The target was an HTH arsR-type domain-containing protein from Bacillota.

Target sequence: MIKIENIKSENNLKNSNEKRNIFEENISSEQKYLVIDEETSIQIQDKIPVEEEVYELADLFKIFSDSTRIKILCILFESEMCVYDLSSILNMSQSAVSHQLRLLKQSKLVKHRREGKIIFYSLSDDHIRKIIDNGLEHIQE

Starting minibinder sequence: GGPTEEELVAELDPEDLARHQELDAILDELFAVSNKEYFKYVANGGKLTKADLVEKEDEEFDELWEEYEDAFEQIEIILEAQQRKHDARRRAQ

Folding the sequences together gives this model.
Amino acid sequence: MIKIENIKSENNLKNSNEKRNIFEENISSEQKYLVIDEETSIQIQDKIPVEEEVYELADLFKIFSDSTRIKILCILFESEMCVYDLSSILNMSQSAVSHQLRLLKQSKLVKHRREGKIIFYSLSDDHIRKIIDNGLEHIQE
Amino acid sequence: GGPTEEELVAELDPEDLARHQELDAILDELFAVSNKEYFKYVANGGKLTKADLVEKEDEEFDELWEEYEDAFEQIEIILEAQQRKHDARRRAQ
Repeated sequence: MIKIENIKSENNLKNSNEKRNIFEENISSEQKYLVIDEETSIQIQDKIPVEEEVYELADLFKIFSDSTRIKILCILFESEMCVYDLSSILNMSQSAVSHQLRLLKQSKLVKHRREGKIIFYSLSDDHIRKIIDNGLEHIQE
Repeated sequence: GGPTEEELVAELDPEDLARHQELDAILDELFAVSNKEYFKYVANGGKLTKADLVEKEDEEFDELWEEYEDAFEQIEIILEAQQRKHDARRRAQ
């Protein structure tokens, strides 16, 4: 059951070429519960990502659901880093840190580069930073 | 929840423990090589010299890296099997 309050329908035909207002007129800001007609239901269904994407997104958030992996991502937000320094900061063995980095790399959240025989890890792109930042902002409200 | 990696390793039978130790040695070799070069990198102000780069770009390290990746996968297989044994014993009790 979806409860939507303060949604105002706009039924003004003064903009005679705007057919979308007819659908919005089924929604009233004074109505405690939204009455969803068939056309609106279909439009809402079309906004749900395809099933594969929904599952992939859920799997992505499972990777974020570990405090050690969150710490690694937060550290890499500040600087690219090798396993030696990560293990020192986290007070973990290099083996344990490498395991977490491998999981993060498989999920495309981190990437590595080699400088000769030194391996540096970093966040894959700025979207990872935005996800963490938005999550922190929400928690800190 | 559940057992730590250290606890799972402690419960390995002798053959799996010996194999786990062999795989750990491969991981340690990569860490040793990479740490040594990282300390040179830090000592040189965060920059490798041309000689360091030529000396380090070889097939031998590429092979070590692949061995490291393979060893890590094998360790995961061993520990996952042990986790299932651990879970099965707790359910039987």

Nothing was measured at the bench: all structures and effects on binding described here are computer predictions.

The first round made the change Asp58→Leu in helix 3 of the binder, where the aspartate had no lasting contact with the target. The variant ranked far better than the starting design and became the parent, the design on which further changes were made. Leu58 lay against Gly116 in a target loop. Nearby, binder Glu57 gained a salt bridge to target Lys117, while binder Lys56 left Gly116. Glycine leaves its backbone exposed, and leucine probably covered that surface better than a charged group that prefers to stay in water.

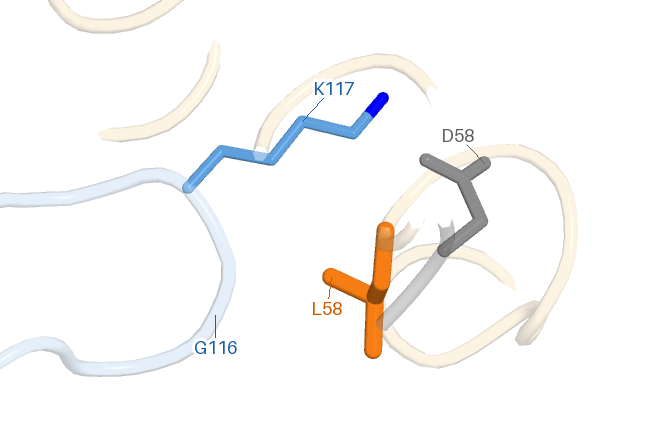
Asp58→Leu beside target Gly116 and Lys117, with the old side chain in gray, the new one in orange and target residues in blue. Only one of the repeated predictions is pictured each time, with dashes for its possible hydrogen bonds; the discussion ignores those that don't recur across predictions.

Round 2 tested Glu69→Gln in helix 3, at a glutamate that formed salt bridges with target Arg102 and Lys105. The ranking hardly moved, and the parent was kept. Gln69 only grazed the two basic residues. Exposed salt bridges compete with water, which may explain why these seemed to contribute little.

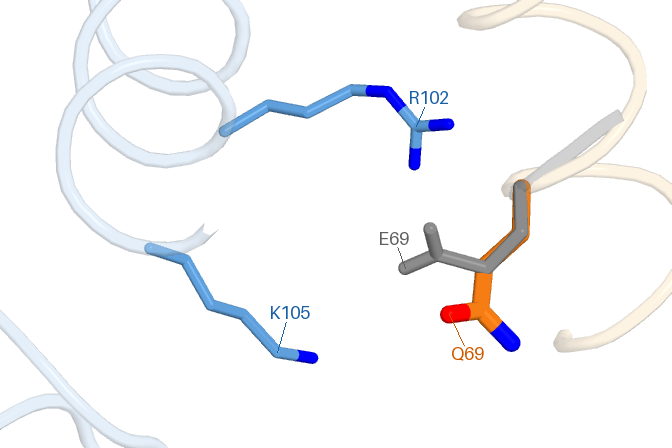
Glu69→Gln with target Arg102 and Lys105.

In round 3, Trp65→Tyr replaced a helix 3 residue that rested on His112 and Ile119 in the target's strands. This variant ranked about level with the parent and was set aside. Tyr65 retained only the Ile119 contact, and binder Phe61 lost its own contact with that isoleucine. The full bulk of tryptophan was apparently unnecessary.

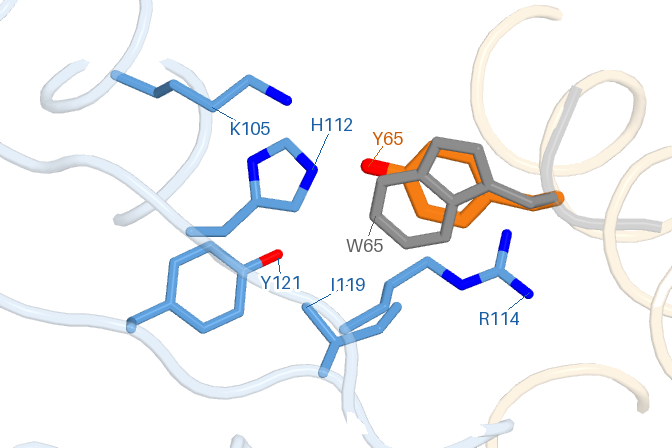
Trp65→Tyr among target Lys105, His112, Arg114, Ile119 and Tyr121.

Glu73→Ala, in round 4, shortened a helix 3 side chain that just brushed target Arg102. Predicted binding was essentially unchanged, so the glutamate stayed. Alanine made similarly faint contact with the arginine, suggesting that the charge had been doing little in this parent.

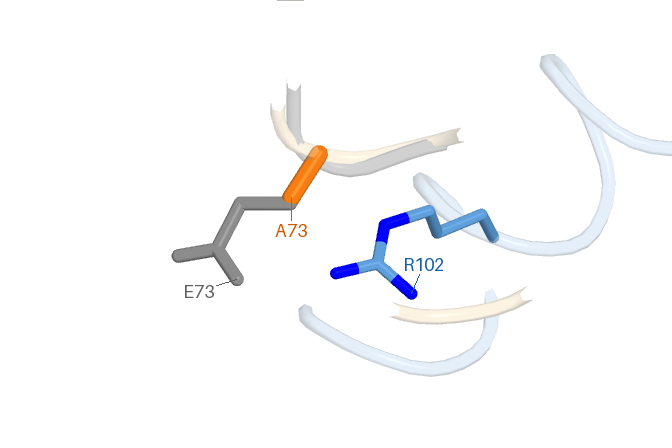
Glu73→Ala next to target Arg102.

Round 5 moved to helix 2 with Asn35→Val. The asparagine lay against target Tyr84 and formed a hydrogen bond with target Gln94. The variant was predicted to bind more weakly than the parent and was dropped. Val35 still met Tyr84, but its hydrocarbon side chain could not hydrogen-bond to Gln94. Losing that polar partner was the likely cost, since the two binder residues were similar in size.

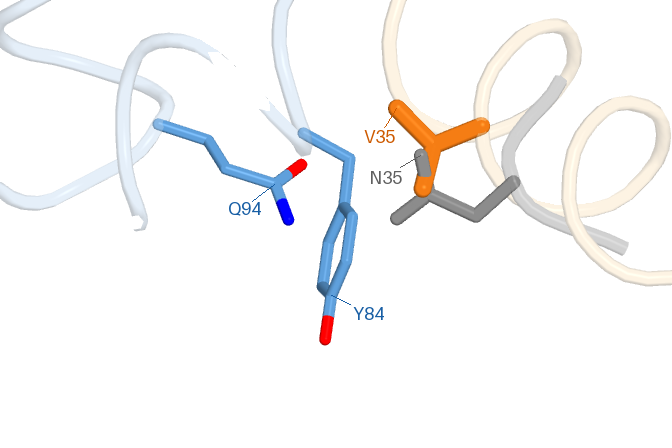
Asn35→Val with target Tyr84 and Gln94.

Round 6 introduced Phe31→Thr, also in helix 2, where the ring covered target Gln94, Ser95 and Ser98. This design ranked lower, and phenylalanine was retained. Thr31 touched target Val83 instead, and the binder shifted on the target. Binder Gly2, Glu5 and Asp24 found contacts with target Lys62, Leu103 and Arg102, respectively. Meanwhile, binder Ser34 lost its hydrogen bond to the backbone of target Lys117, and binder Tyr41 and Leu48 separated from target Phe120 and Glu115. The large ring probably helped seat the binder in a way that a small polar residue could not.

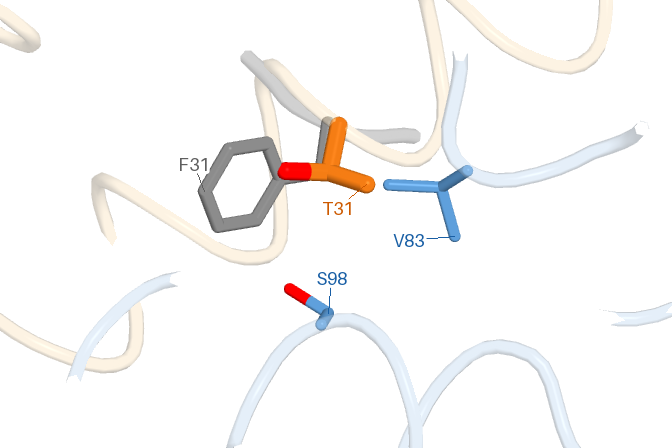
Phe31→Thr near target Val83 and Ser98, with the old binder superimposed on the new pose.

The change in round 7 was Glu76→Leu, at a helix 3 position that made a salt bridge with target Arg102. It ranked worse than the parent and was not kept. Leu76 made only glancing contact with target Leu103 and Gln106. Binder Glu73 took up a bridge to Arg102, while binder Glu69 lost its bridge to target Lys105. A useful charge pair seemed to have been exchanged for very little nonpolar packing.

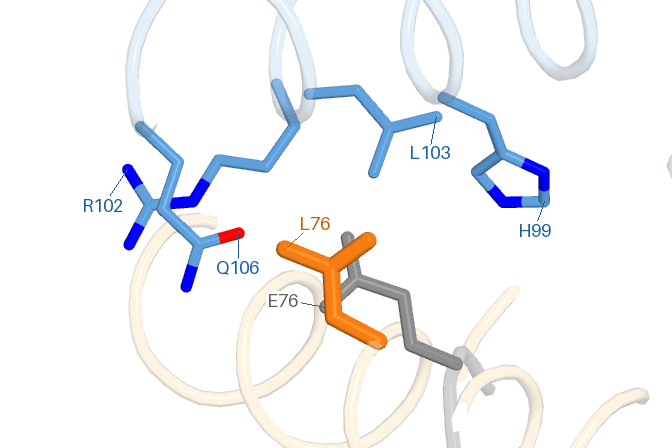
Glu76→Leu facing target His99, Arg102, Leu103 and Gln106.

Round 8 returned to the helix 3 glutamate that paired with target Arg102 and Lys105, this time with Glu69→Asp. The variant ranked much like the parent, which remained in place. The shorter acid bridged only to Arg102, and binder Trp65 lost contact with target His112. Together with the glutamine variant, this suggested that position 69 depended little on either salt bridge.

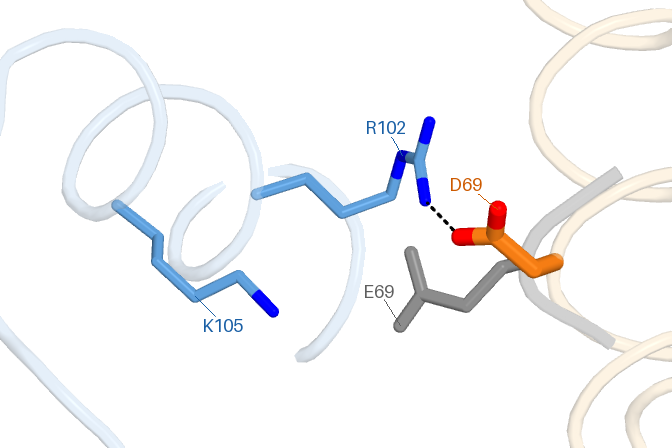
Glu69→Asp alongside target Arg102 and Lys105.

In round 9, Phe72→Leu altered a helix 3 residue that sat against Ser98, His99 and Arg102 on a target helix. The variant was predicted to bind more tightly and became the new parent. Leu72 touched the same residues. Elsewhere, binder Glu5, Leu27 and Tyr68 gained packing against target Ala96, Ser95 and Ser98, respectively, although binder Phe31 lost its contact with Ser98. The smaller hydrophobic side chain may have let the surrounding binder helices settle more closely onto the target.

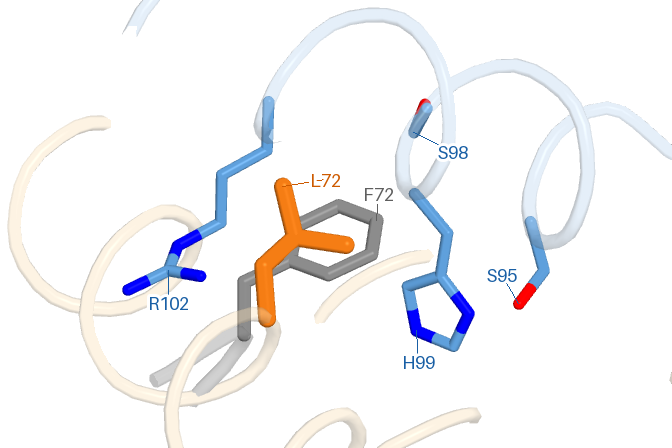
Phe72→Leu against target Ser95, Ser98, His99 and Arg102.

Round 10 made the change Glu5→Tyr in helix 1. The glutamate touched target Ala96 and His99 and formed a hydrogen bond with the histidine. The design ranked higher, and Tyr5 was carried forward with Leu58 and Leu72. Tyrosine gave up the hydrogen bond but spread across target Ser95, Ala96 and His99, while binder Glu6 gained a hydrogen bond to target Ser93. A broad ring plausibly suited the shallow surface left by the small serine and alanine side chains.

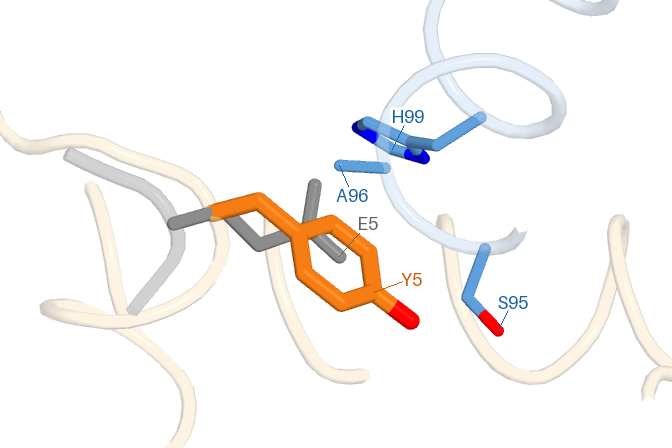
Glu5→Tyr with target Ser95, Ala96 and His99.

Leu79→Met followed in round 11, at a helix 3 position that leaned on target His99. No clear difference in predicted binding emerged, and leucine stayed. Methionine made the same contact, so its extra length and flexibility apparently offered no advantage.

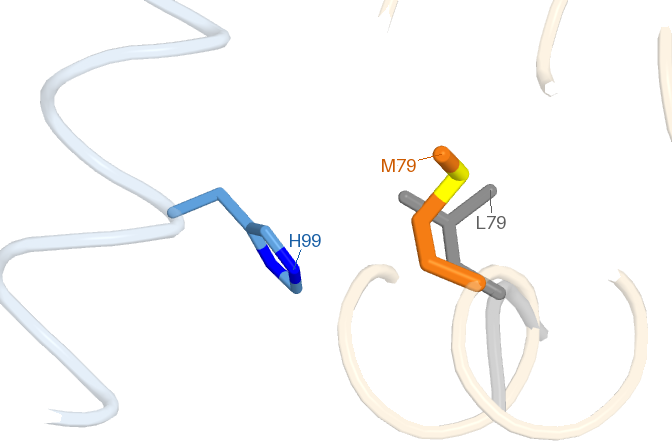
Leu79→Met beside target His99.

Round 12 tested Trp65→Gln, replacing the helix 3 ring that lay on target His112 and Ile119. The variant ranked on a par with the parent and was not adopted. Gln65 kept the Ile119 contact, lost His112 and formed a hydrogen bond with target Arg114. Binder Leu30 also reached Ile119, and binder Tyr38 met target Tyr84. These gains may have offset the missing ring. As with tyrosine at this position, a smaller residue that still reached Ile119 appeared sufficient.

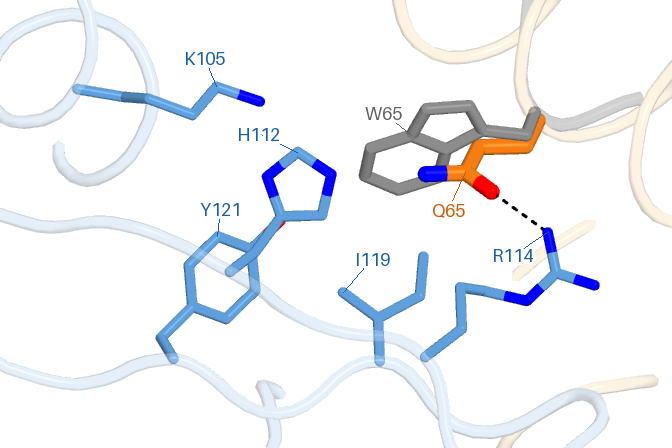
Trp65→Gln among target Lys105, His112, Arg114, Ile119 and Tyr121.

In round 13, Tyr41→Phe removed the hydroxyl from a helix 2 ring nestled against target Glu115, Ile118 and Phe120. The ranking held steady, leaving the parent as it was. Phenylalanine preserved all of these contacts, which implied that the ring did the work on the target's strands and the hydroxyl added little.

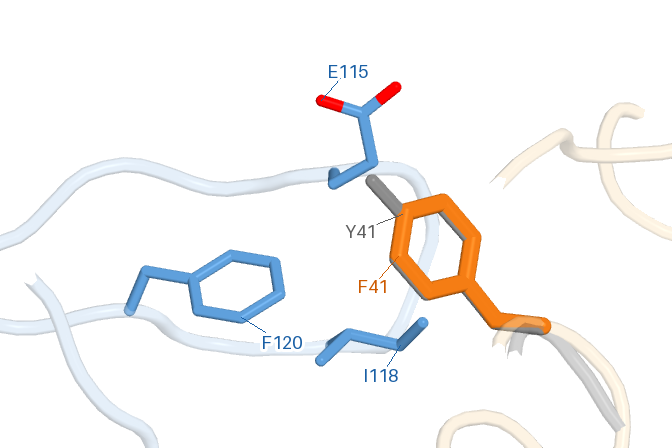
Tyr41→Phe with target Glu115, Ile118 and Phe120.

Round 14 applied Glu57→Asp to the helix 3 residue that formed a salt bridge with target Lys117. The variant was predicted to bind about as tightly as the parent, and glutamate was kept. The shorter aspartate scarcely reached the lysine. This bridge therefore looked dispensable, hinting that it had not been the main source of the gain in the first round.

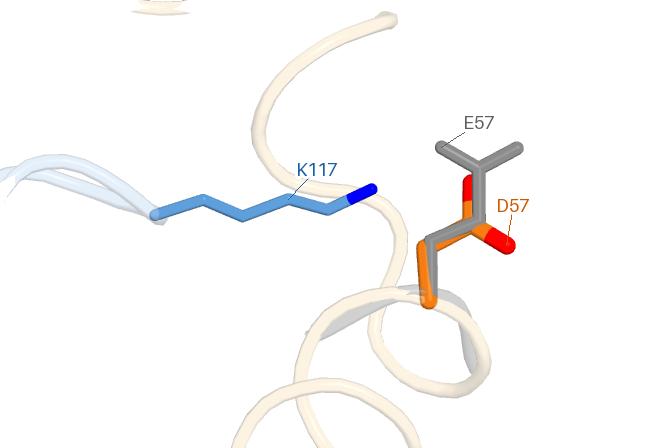
Glu57→Asp near target Lys117.

Val33→Leu, in round 15, enlarged a helix 2 residue that made only marginal contact with target Lys117. It ranked neither clearly better nor worse and was not carried forward. Leu33 had no persistent contact with the target, so the position probably lay too far toward the rim for added bulk to matter.

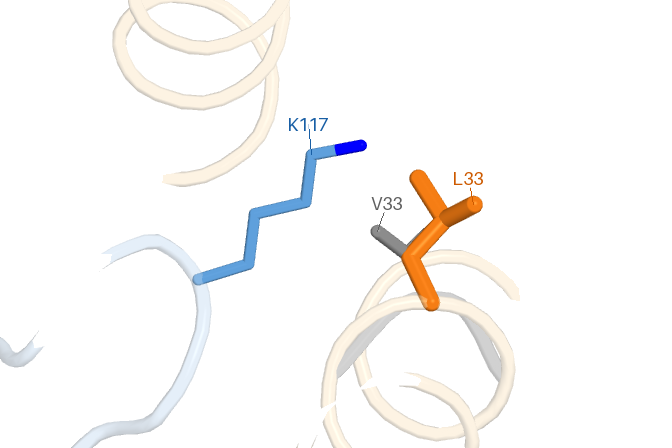
Val33→Leu with target Lys117.

Round 16 tested Glu37→Ala in helix 2, where the glutamate ran alongside target Lys117 and Ile118. The rank was about the same, and the parent stood. Ala37 kept the Lys117 contact but no longer reached Ile118, while binder Tyr38 gained contact with target Tyr84. Neither the charge nor the length of the glutamate appeared essential.

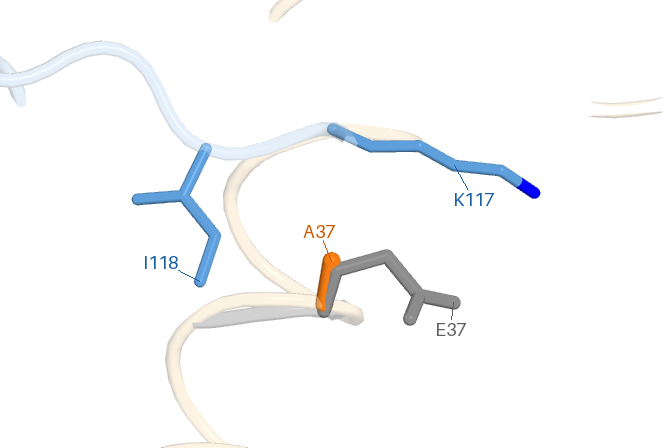
Glu37→Ala beside target Lys117 and Ile118.

The best design overall was the one from round 10, which combined Asp58→Leu, Phe72→Leu and Glu5→Tyr. It ranked far better than the starting design, and its interface was predicted with confidence.

Final minibinder sequence: GGPTYEELVAELDPEDLARHQELDAILDELFAVSNKEYFKYVANGGKLTKADLVEKELEEFDELWEEYEDALEQIEIILEAQQRKHDARRRAQ

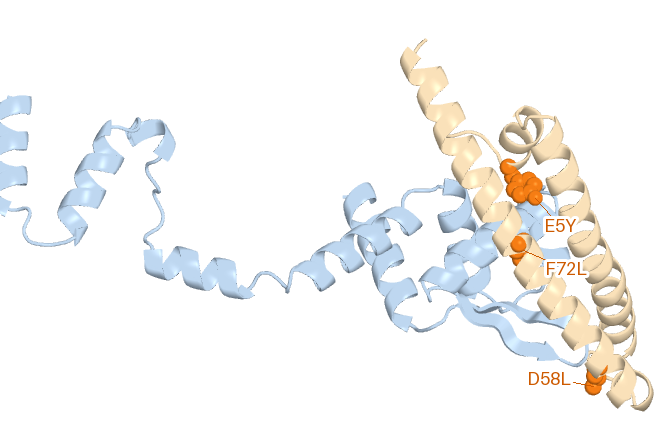
The whole final complex, with the target in pale blue, the binder in pale orange and the side chains that differ from the start as orange spheres.

Taken together, the predictions favored a binder that covered two target surfaces with well-sized hydrophobic or aromatic side chains. At the target loop containing Gly116, they strongly preferred leucine to aspartate at binder position 58, and on the adjoining strands either tyrosine or phenylalanine served at binder position 41. Along the target helix from Gln94 to Arg102, they favored a binder with tyrosine at 5, phenylalanine at 31 and the more compact leucine at 72. They also favored two polar pairings: binder Asn35 with target Gln94, and binder Glu76 with target Arg102. Binder Ser34, Tyr38, Phe61, Asp62 and Tyr68 were among the other residues in the modelled interface, but their importance was not tested.

Binder positions 33, 37, 57, 65, 69, 73 and 79 tolerated the replacements tried, even where a salt bridge or packing contact disappeared. The changes to avoid, according to the predictions, were shrinking the ring at 31 to a small polar side chain and replacing the polar partners at 35 or 76 with hydrophobic residues that found little new surface to cover.